Design review of a minibinder against Ruminococcus acyl carrier protein 1

The target was acyl carrier protein 1 from Ruminococcus, or possibly one domain of it, with this sequence: MDEKLTELLRSMSWYEDAEVTPDASFGADLGMNSFDFLQLLYAVEMTFAKHICLEDARNMTTVRDLMSAIST

Its site was a largely helical surface bordered by loops. The starting design was a 91-residue minibinder: MEELNFDILDALASDIKKLAKKAKKKYGGKSVDSLVNNNLEDEIEELVDKYTDAQMEESGVDPDDEDAYDEYYDINSKIIKSQFIGKYEEL

Here is the predicted structure of the unmutated complex.
Amino acid sequence: MDEKLTELLRSMSWYEDAEVTPDASFGADLGMNSFDFLQLLYAVEMTFAKHICLEDARNMTTVRDLMSAIST
Amino acid sequence: MEELNFDILDALASDIKKLAKKAKKKYGGKSVDSLVNNNLEDEIEELVDKYTDAQMEESGVDPDDEDAYDEYYDINSKIIKSQFIGKYEEL
């Protein structure tokens, strides 16, 4: 898993000891609300030069889904 | 376990799509920078205000806390402008 993405997710994780894995859910496992997720999308855009529109983002529930979006 | 609240995300996506469609019809010859900073400044500020208020309510922050409002507003302004530009260029 990309180290820059892992660092972003750990910095935004609600839980200090949360394990950031591809199967982690943004809401249930990482404790993000809708506005945390919006900020994550913006941070991803600034970090990886990848714009993720909200219509595509609504289908992204896990870290794996985000990894796929960044790689395309 | 609790999932993300997609109602807010769906509402924001819909508002941005509507504004981008209107902008394409009305201002098709203008640069996106001019749209965001001039022609649609009021419309974008209205969206930023709406979702900043929603964020204040969800976070449980005192609605009269002007410093929190300004901080959320500045962040949301950047996010909403970025999503508008992406949608506008997609259309």

All structures and binding effects described here were computed, and none was measured. In the starting model, the binder's first helix lay across target F35, F37, L38 and L54, while its N-terminal loop ran beside target F26 to S34. Its second helix met target N33 and F35, and its third reached target Q39, Y42, E45 and the backbone around I52. Each trial mutated the best design so far and was compared with it.

Trial 1 introduced Y51Q, and predicted affinity held steady. The tyrosine had only grazed target F35, and the glutamine only grazed target L38. Binder E58 and S59 gained hydrogen bonds while the N-terminal loop lost contacts, changes that may have offset each other.

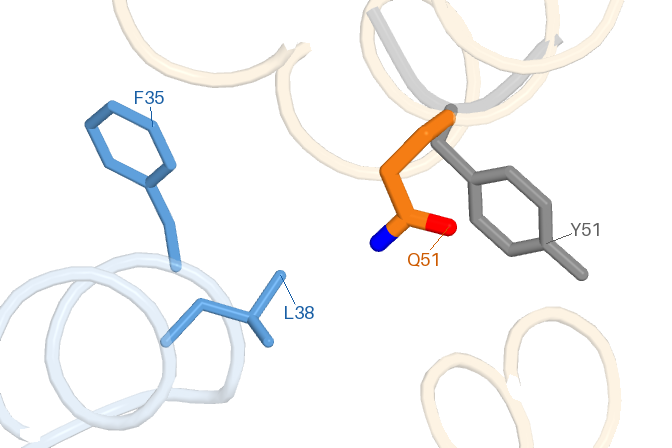
Y51Q is shown near target F35 and L38, with the old side chain gray, the new one orange and target residues blue. Throughout, dashed lines are the polar contacts of just the one model drawn; the discussion ignores those that don't recur across predictions.

Trial 2, E58Q, left predicted affinity about the same. The glutamine stayed against target F35 but left target N33, suggesting that a negative charge was not essential here.

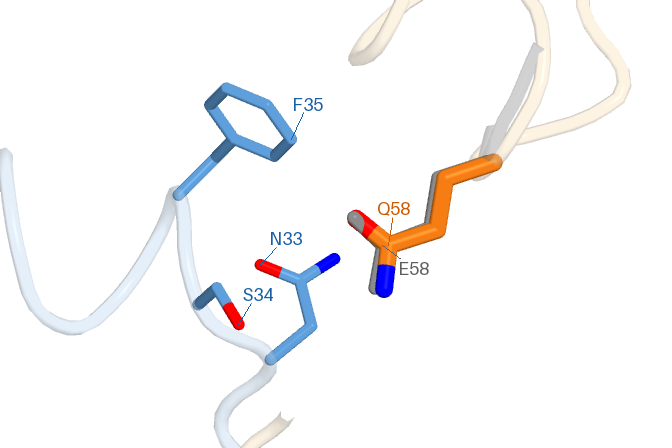
E58Q is shown with target N33, S34 and F35.

Trial 3 combined L4I and E58D, with no clear change in expected binding. The isoleucine gave up target F26 and M32, kept G27, N33 and F37, and added S34. The shorter aspartate only brushed target S34. Binder Y72 and I75 now met target F35, perhaps compensating for its lost contacts with binder positions 8 and 58.

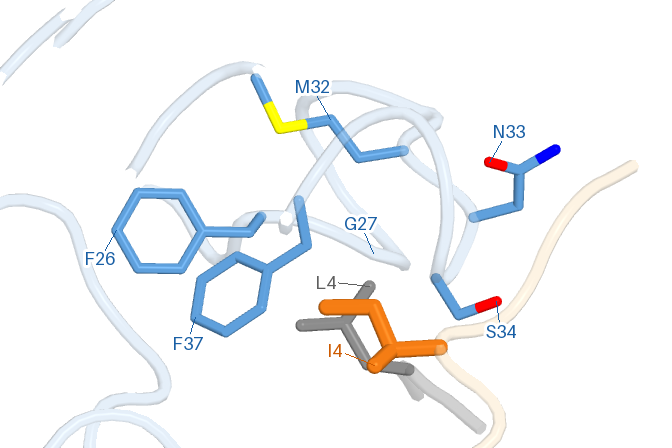
L4I is shown with target F26, G27, M32, N33, S34 and F37.

In trial 4, L9F and L12I together left predicted affinity level. The phenylalanine kept the leucine's contacts with target S34, F37 and L38 and extended to L54 and A57. The isoleucine lost target L38, and binder K17 lost its salt bridge to target E55. Position 9 apparently had room for a larger hydrophobic group, at least alongside I12.

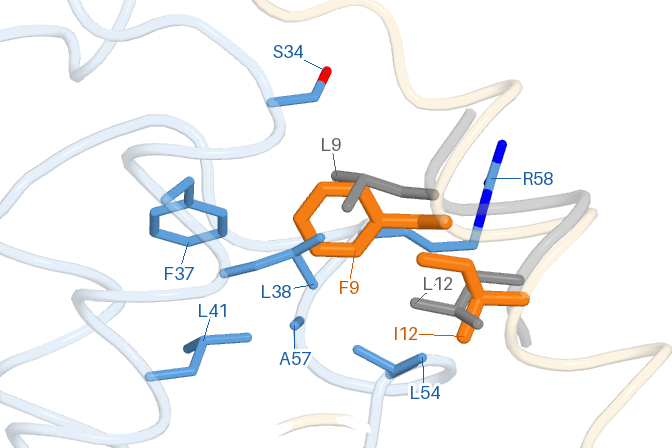
L9F and L12I are shown with target residues including F37, L38, L54 and A57.

Trial 5 paired L4E with Q55N, and the variant was expected to bind about equally well. The glutamate kept none of the leucine's steady contacts. The asparagine stayed on target F35, and both it and binder E58 hydrogen-bonded to target S34. Either the leucine's packing mattered little or the new bonds made up for it.

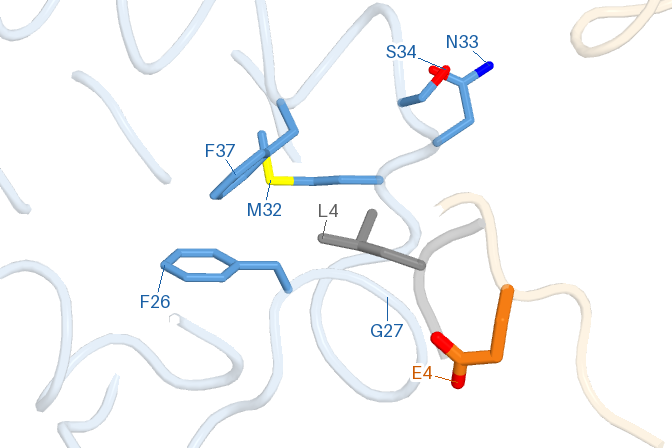
L4E is shown with target residues including F26, M32, N33 and F37.

With Q55R in trial 6, predicted affinity was essentially unchanged. The arginine still lay against target F35 and added a hydrogen bond to target Q39, while binder Y51 and A54 closed onto the same ring. These added contacts did not explain the flat result.

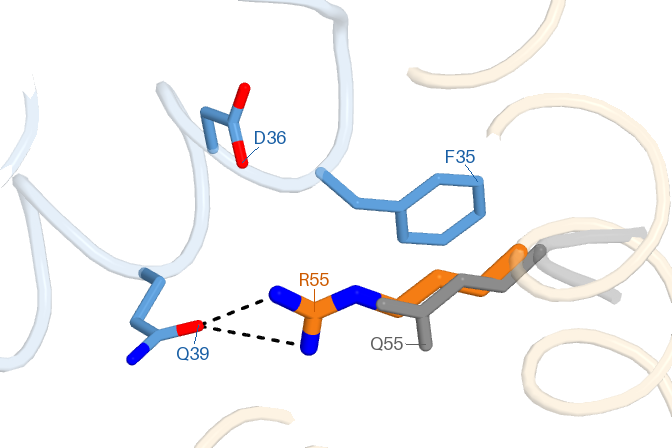
Q55R is shown with target F35, D36 and Q39.

Trial 7 made Q55N alone, and predicted affinity stayed about where it was. The shorter amide retained target F35. Binder E58 gained hydrogen bonds to target S34, but both it and binder I8 came off target F35, plausibly an even trade. The starting design remained the best design so far.

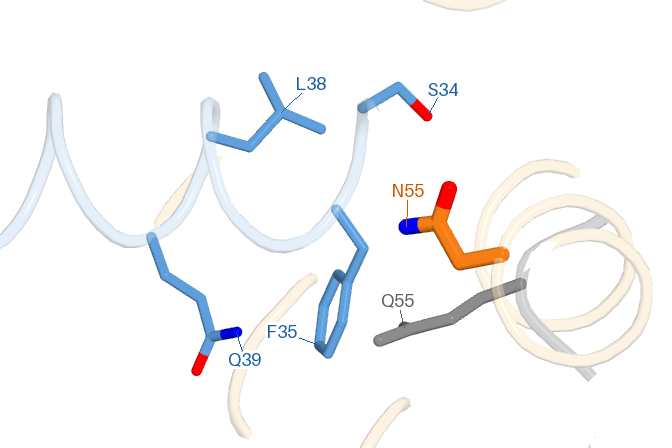
Q55N is shown with target S34, F35, L38 and Q39.

Trial 8 combined F6Y and Q55D, and the result was expected to be a stronger binder. The phenylalanine had rested against target R58. The tyrosine kept that contact, reached target T61 and hydrogen-bonded to the backbone of target M60. Loops often leave backbone groups free, so a hydroxyl on the ring plausibly suited this edge of the site.

The aspartate stayed against target F35, joined by binder Y51 and A54, and binder L9 reached target A57. Some contacts were lost, including the salt bridge from binder K17 to target E55. Neither mutation was tried alone, so the gain belonged to the pair, and both were carried forward.

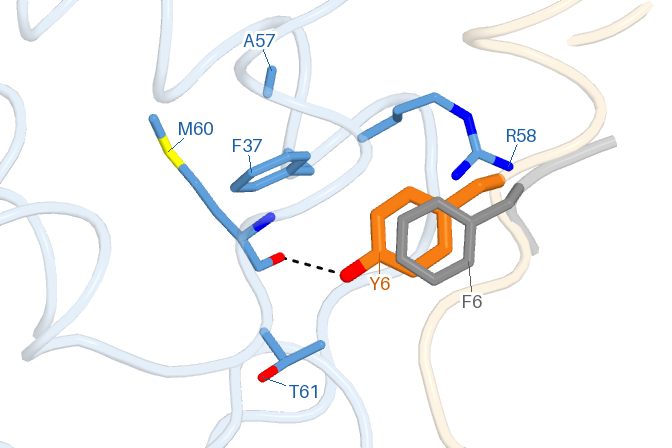
F6Y is shown with target F37, A57, R58, M60 and T61.

Trial 9 introduced D55Y, and predicted affinity fell. The tyrosine spread beyond target F35 to S34 and L38, but binder I8 lost target S34 and F35, and binder N5 lost its backbone hydrogen bond to target S34. Since the long, flexible arginine had been tolerated earlier, the rigid ring may have crowded its neighbors. Losing the aspartate could also have contributed.

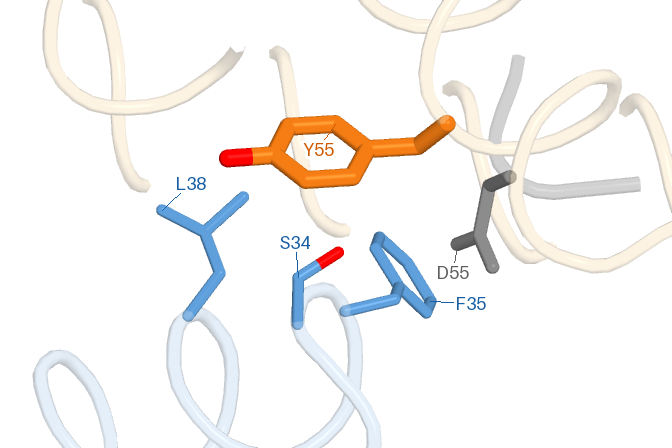
D55Y is shown with target S34, F35 and L38.

Trial 10, E2V with L4F, was expected to give a weaker binder. The valine touched target G31 and lacked the glutamate's backbone hydrogen bond to target A28. The phenylalanine added target M32 to the leucine's contacts, but binder Y6 lost its bond to target M60, and binder L9 left target A57. A shifted loop may have disturbed the first helix, though neither mutation could be singled out.

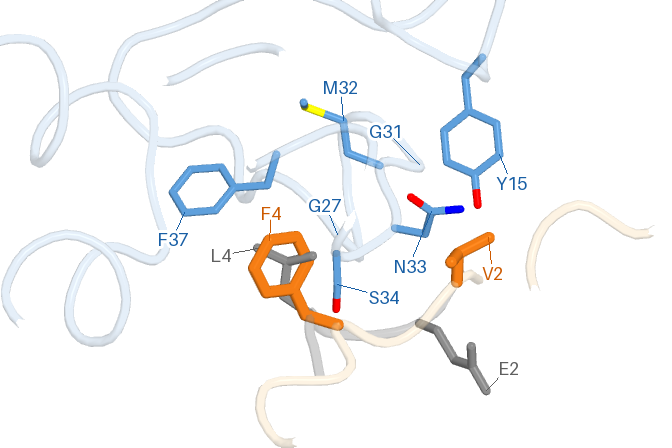
E2V and L4F are shown with target residues including G31, M32, N33 and F37.

After E3Y in trial 11, predicted affinity dropped. The glutamate had only skimmed target G27 and A28, whereas the tyrosine settled against G27. Binder M1 and E2 both lost their hold on target A28, and binder L4 left target F26. Accommodating the ring seemed to cost the loop its attachment.

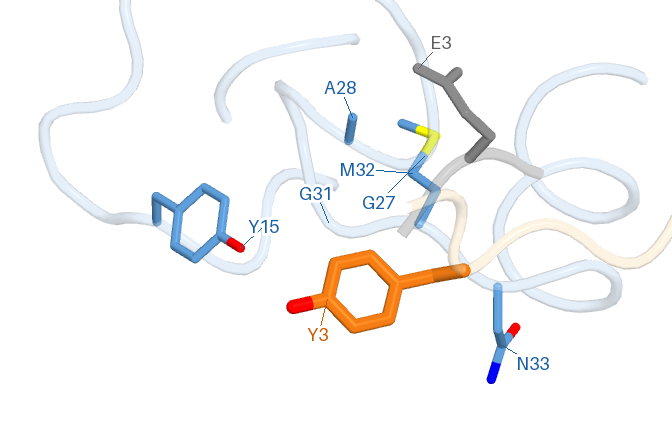
E3Y is shown near target G27 and A28, with the old binder laid onto the new pose.

Trial 12 made L9Q, and predicted affinity fell sharply. The leucine had sat among target S34, F37, L38, L54 and A57. The variant could not be placed reliably on the target, so its contacts were unknown. Given that phenylalanine had been tolerated, the likely cause was the cost of burying a polar amide in a mostly hydrophobic patch.

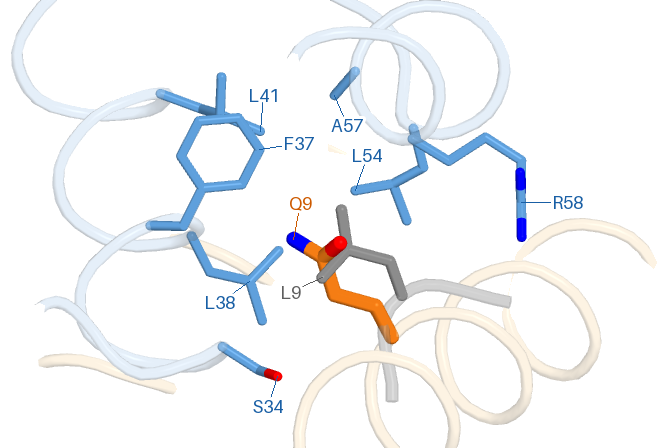
L9Q is shown among target F37, L38, L54 and A57, with the variant laid onto the earlier design's pose.

In trial 13, Q83V was expected to weaken binding. The glutamine had hydrogen-bonded to the backbone of target I52 and L54. Valine still touched target L54, but its side chain could form no such bonds. That loss probably outweighed the contact regained between binder I79 and target Y42.

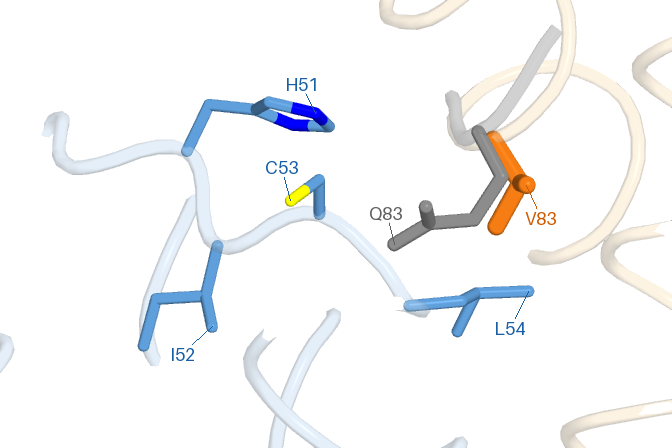
Q83V is shown with target H51, I52, C53 and L54.

Trial 14, Y51L, made no clear difference to predicted affinity. The leucine kept target F35 and added L38, while binder E58 lost target N33. As with glutamine earlier, the position appeared not to need an aromatic ring.

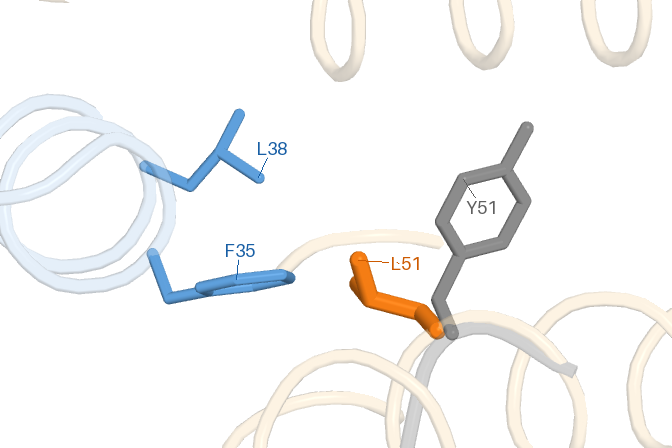
Y51L is shown with target F35 and L38.

Trial 15 introduced N37E, and expected binding stayed much the same. Neither side chain made a lasting contact with the target, consistent with a second-helix position outside the interface.

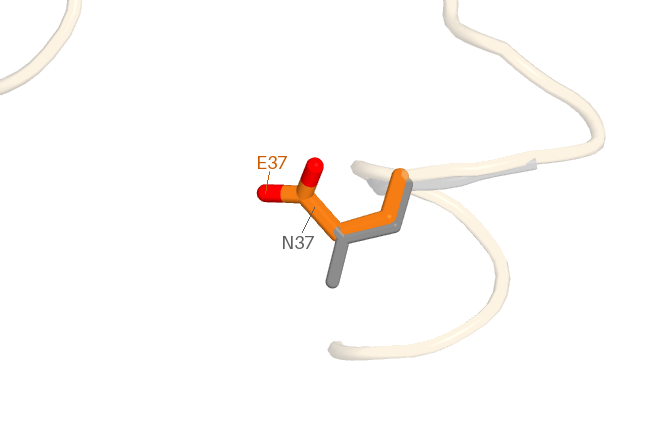
N37E is shown with no target residue close enough to be drawn.

With M1S in trial 16, predicted affinity rose. The methionine had leaned on target A28, whereas the serine hydrogen-bonded to that residue's backbone. Binder I79 also regained target Y42. A small polar residue may have secured the end of the chain better than a flexible hydrophobic one. The mutation was carried forward.

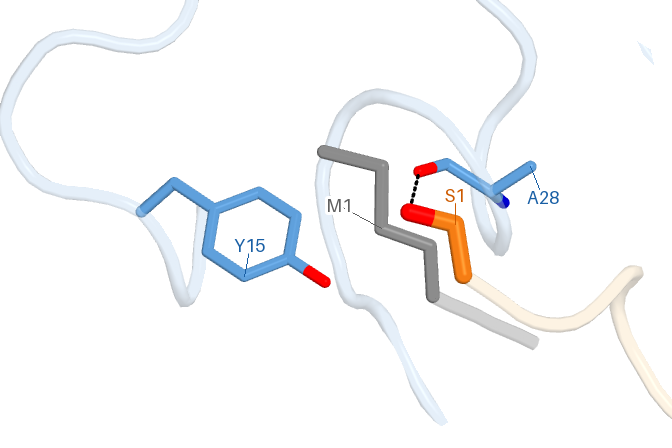
M1S is shown with target Y15 and A28.

Trial 17 paired L4H with N5A, and the variant was expected to be a weaker binder. The leucine had rested on target N33 and F37, but the histidine scarcely reached target S34. The alanine preserved the backbone hydrogen bond to that serine. Binder E2 and Y6 lost their bonds to target A28 and M60, respectively, and binder L9 left target L54. This suggested another disturbance spreading from the loop, which either mutation could have caused.

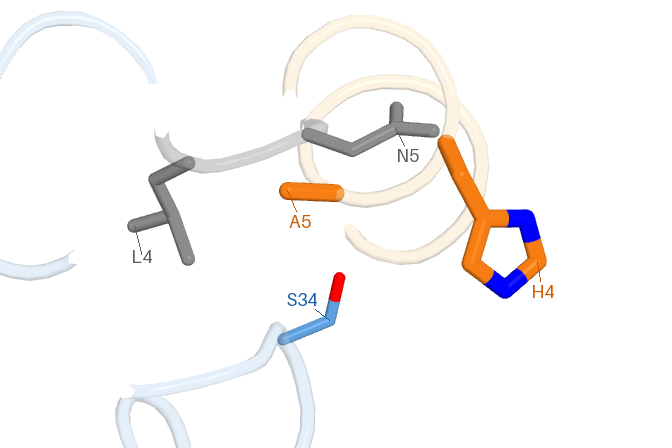
L4H and N5A are shown near target S34, with the old binder laid onto the new pose.

The best design overall carried M1S, F6Y and Q55D. It had a confidently modelled interface and was expected to be a much stronger binder than the start: SEELNYDILDALASDIKKLAKKAKKKYGGKSVDSLVNNNLEDEIEELVDKYTDADMEESGVDPDDEDAYDEYYDINSKIIKSQFIGKYEEL

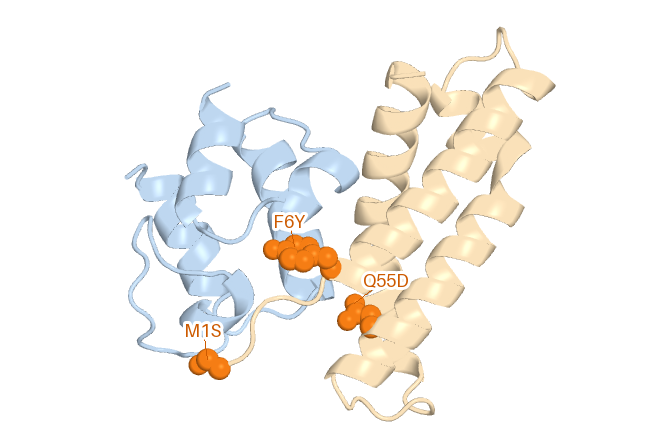
The final complex is shown with the target pale blue, the binder pale orange and the side chains changed by M1S, F6Y and Q55D as orange spheres.

The predictions favored a hydrophobic center with hydrogen bonds to the target backbone around it. Binder position 9 needed a nonpolar side chain, such as leucine, against target F37, L38 and L54. Around it, the preferred binder residues were glutamine at 83 for the backbone of target I52 and L54, serine at 1 for target A28, and tyrosine at 6 for target M60, the last supported only together with aspartate at 55. Binder positions 37, 51 and 58 tolerated the replacements tried.

The predictions argued most strongly against a polar residue at binder position 9, and also against removing the amide at 83 or placing tyrosine at 3 or 55. Position 4 tolerated some change, but every loop variant that broke the backbone bond between binder position 2 and target A28 lost predicted affinity. Extra contacts around target F35 were not enough on their own to raise it.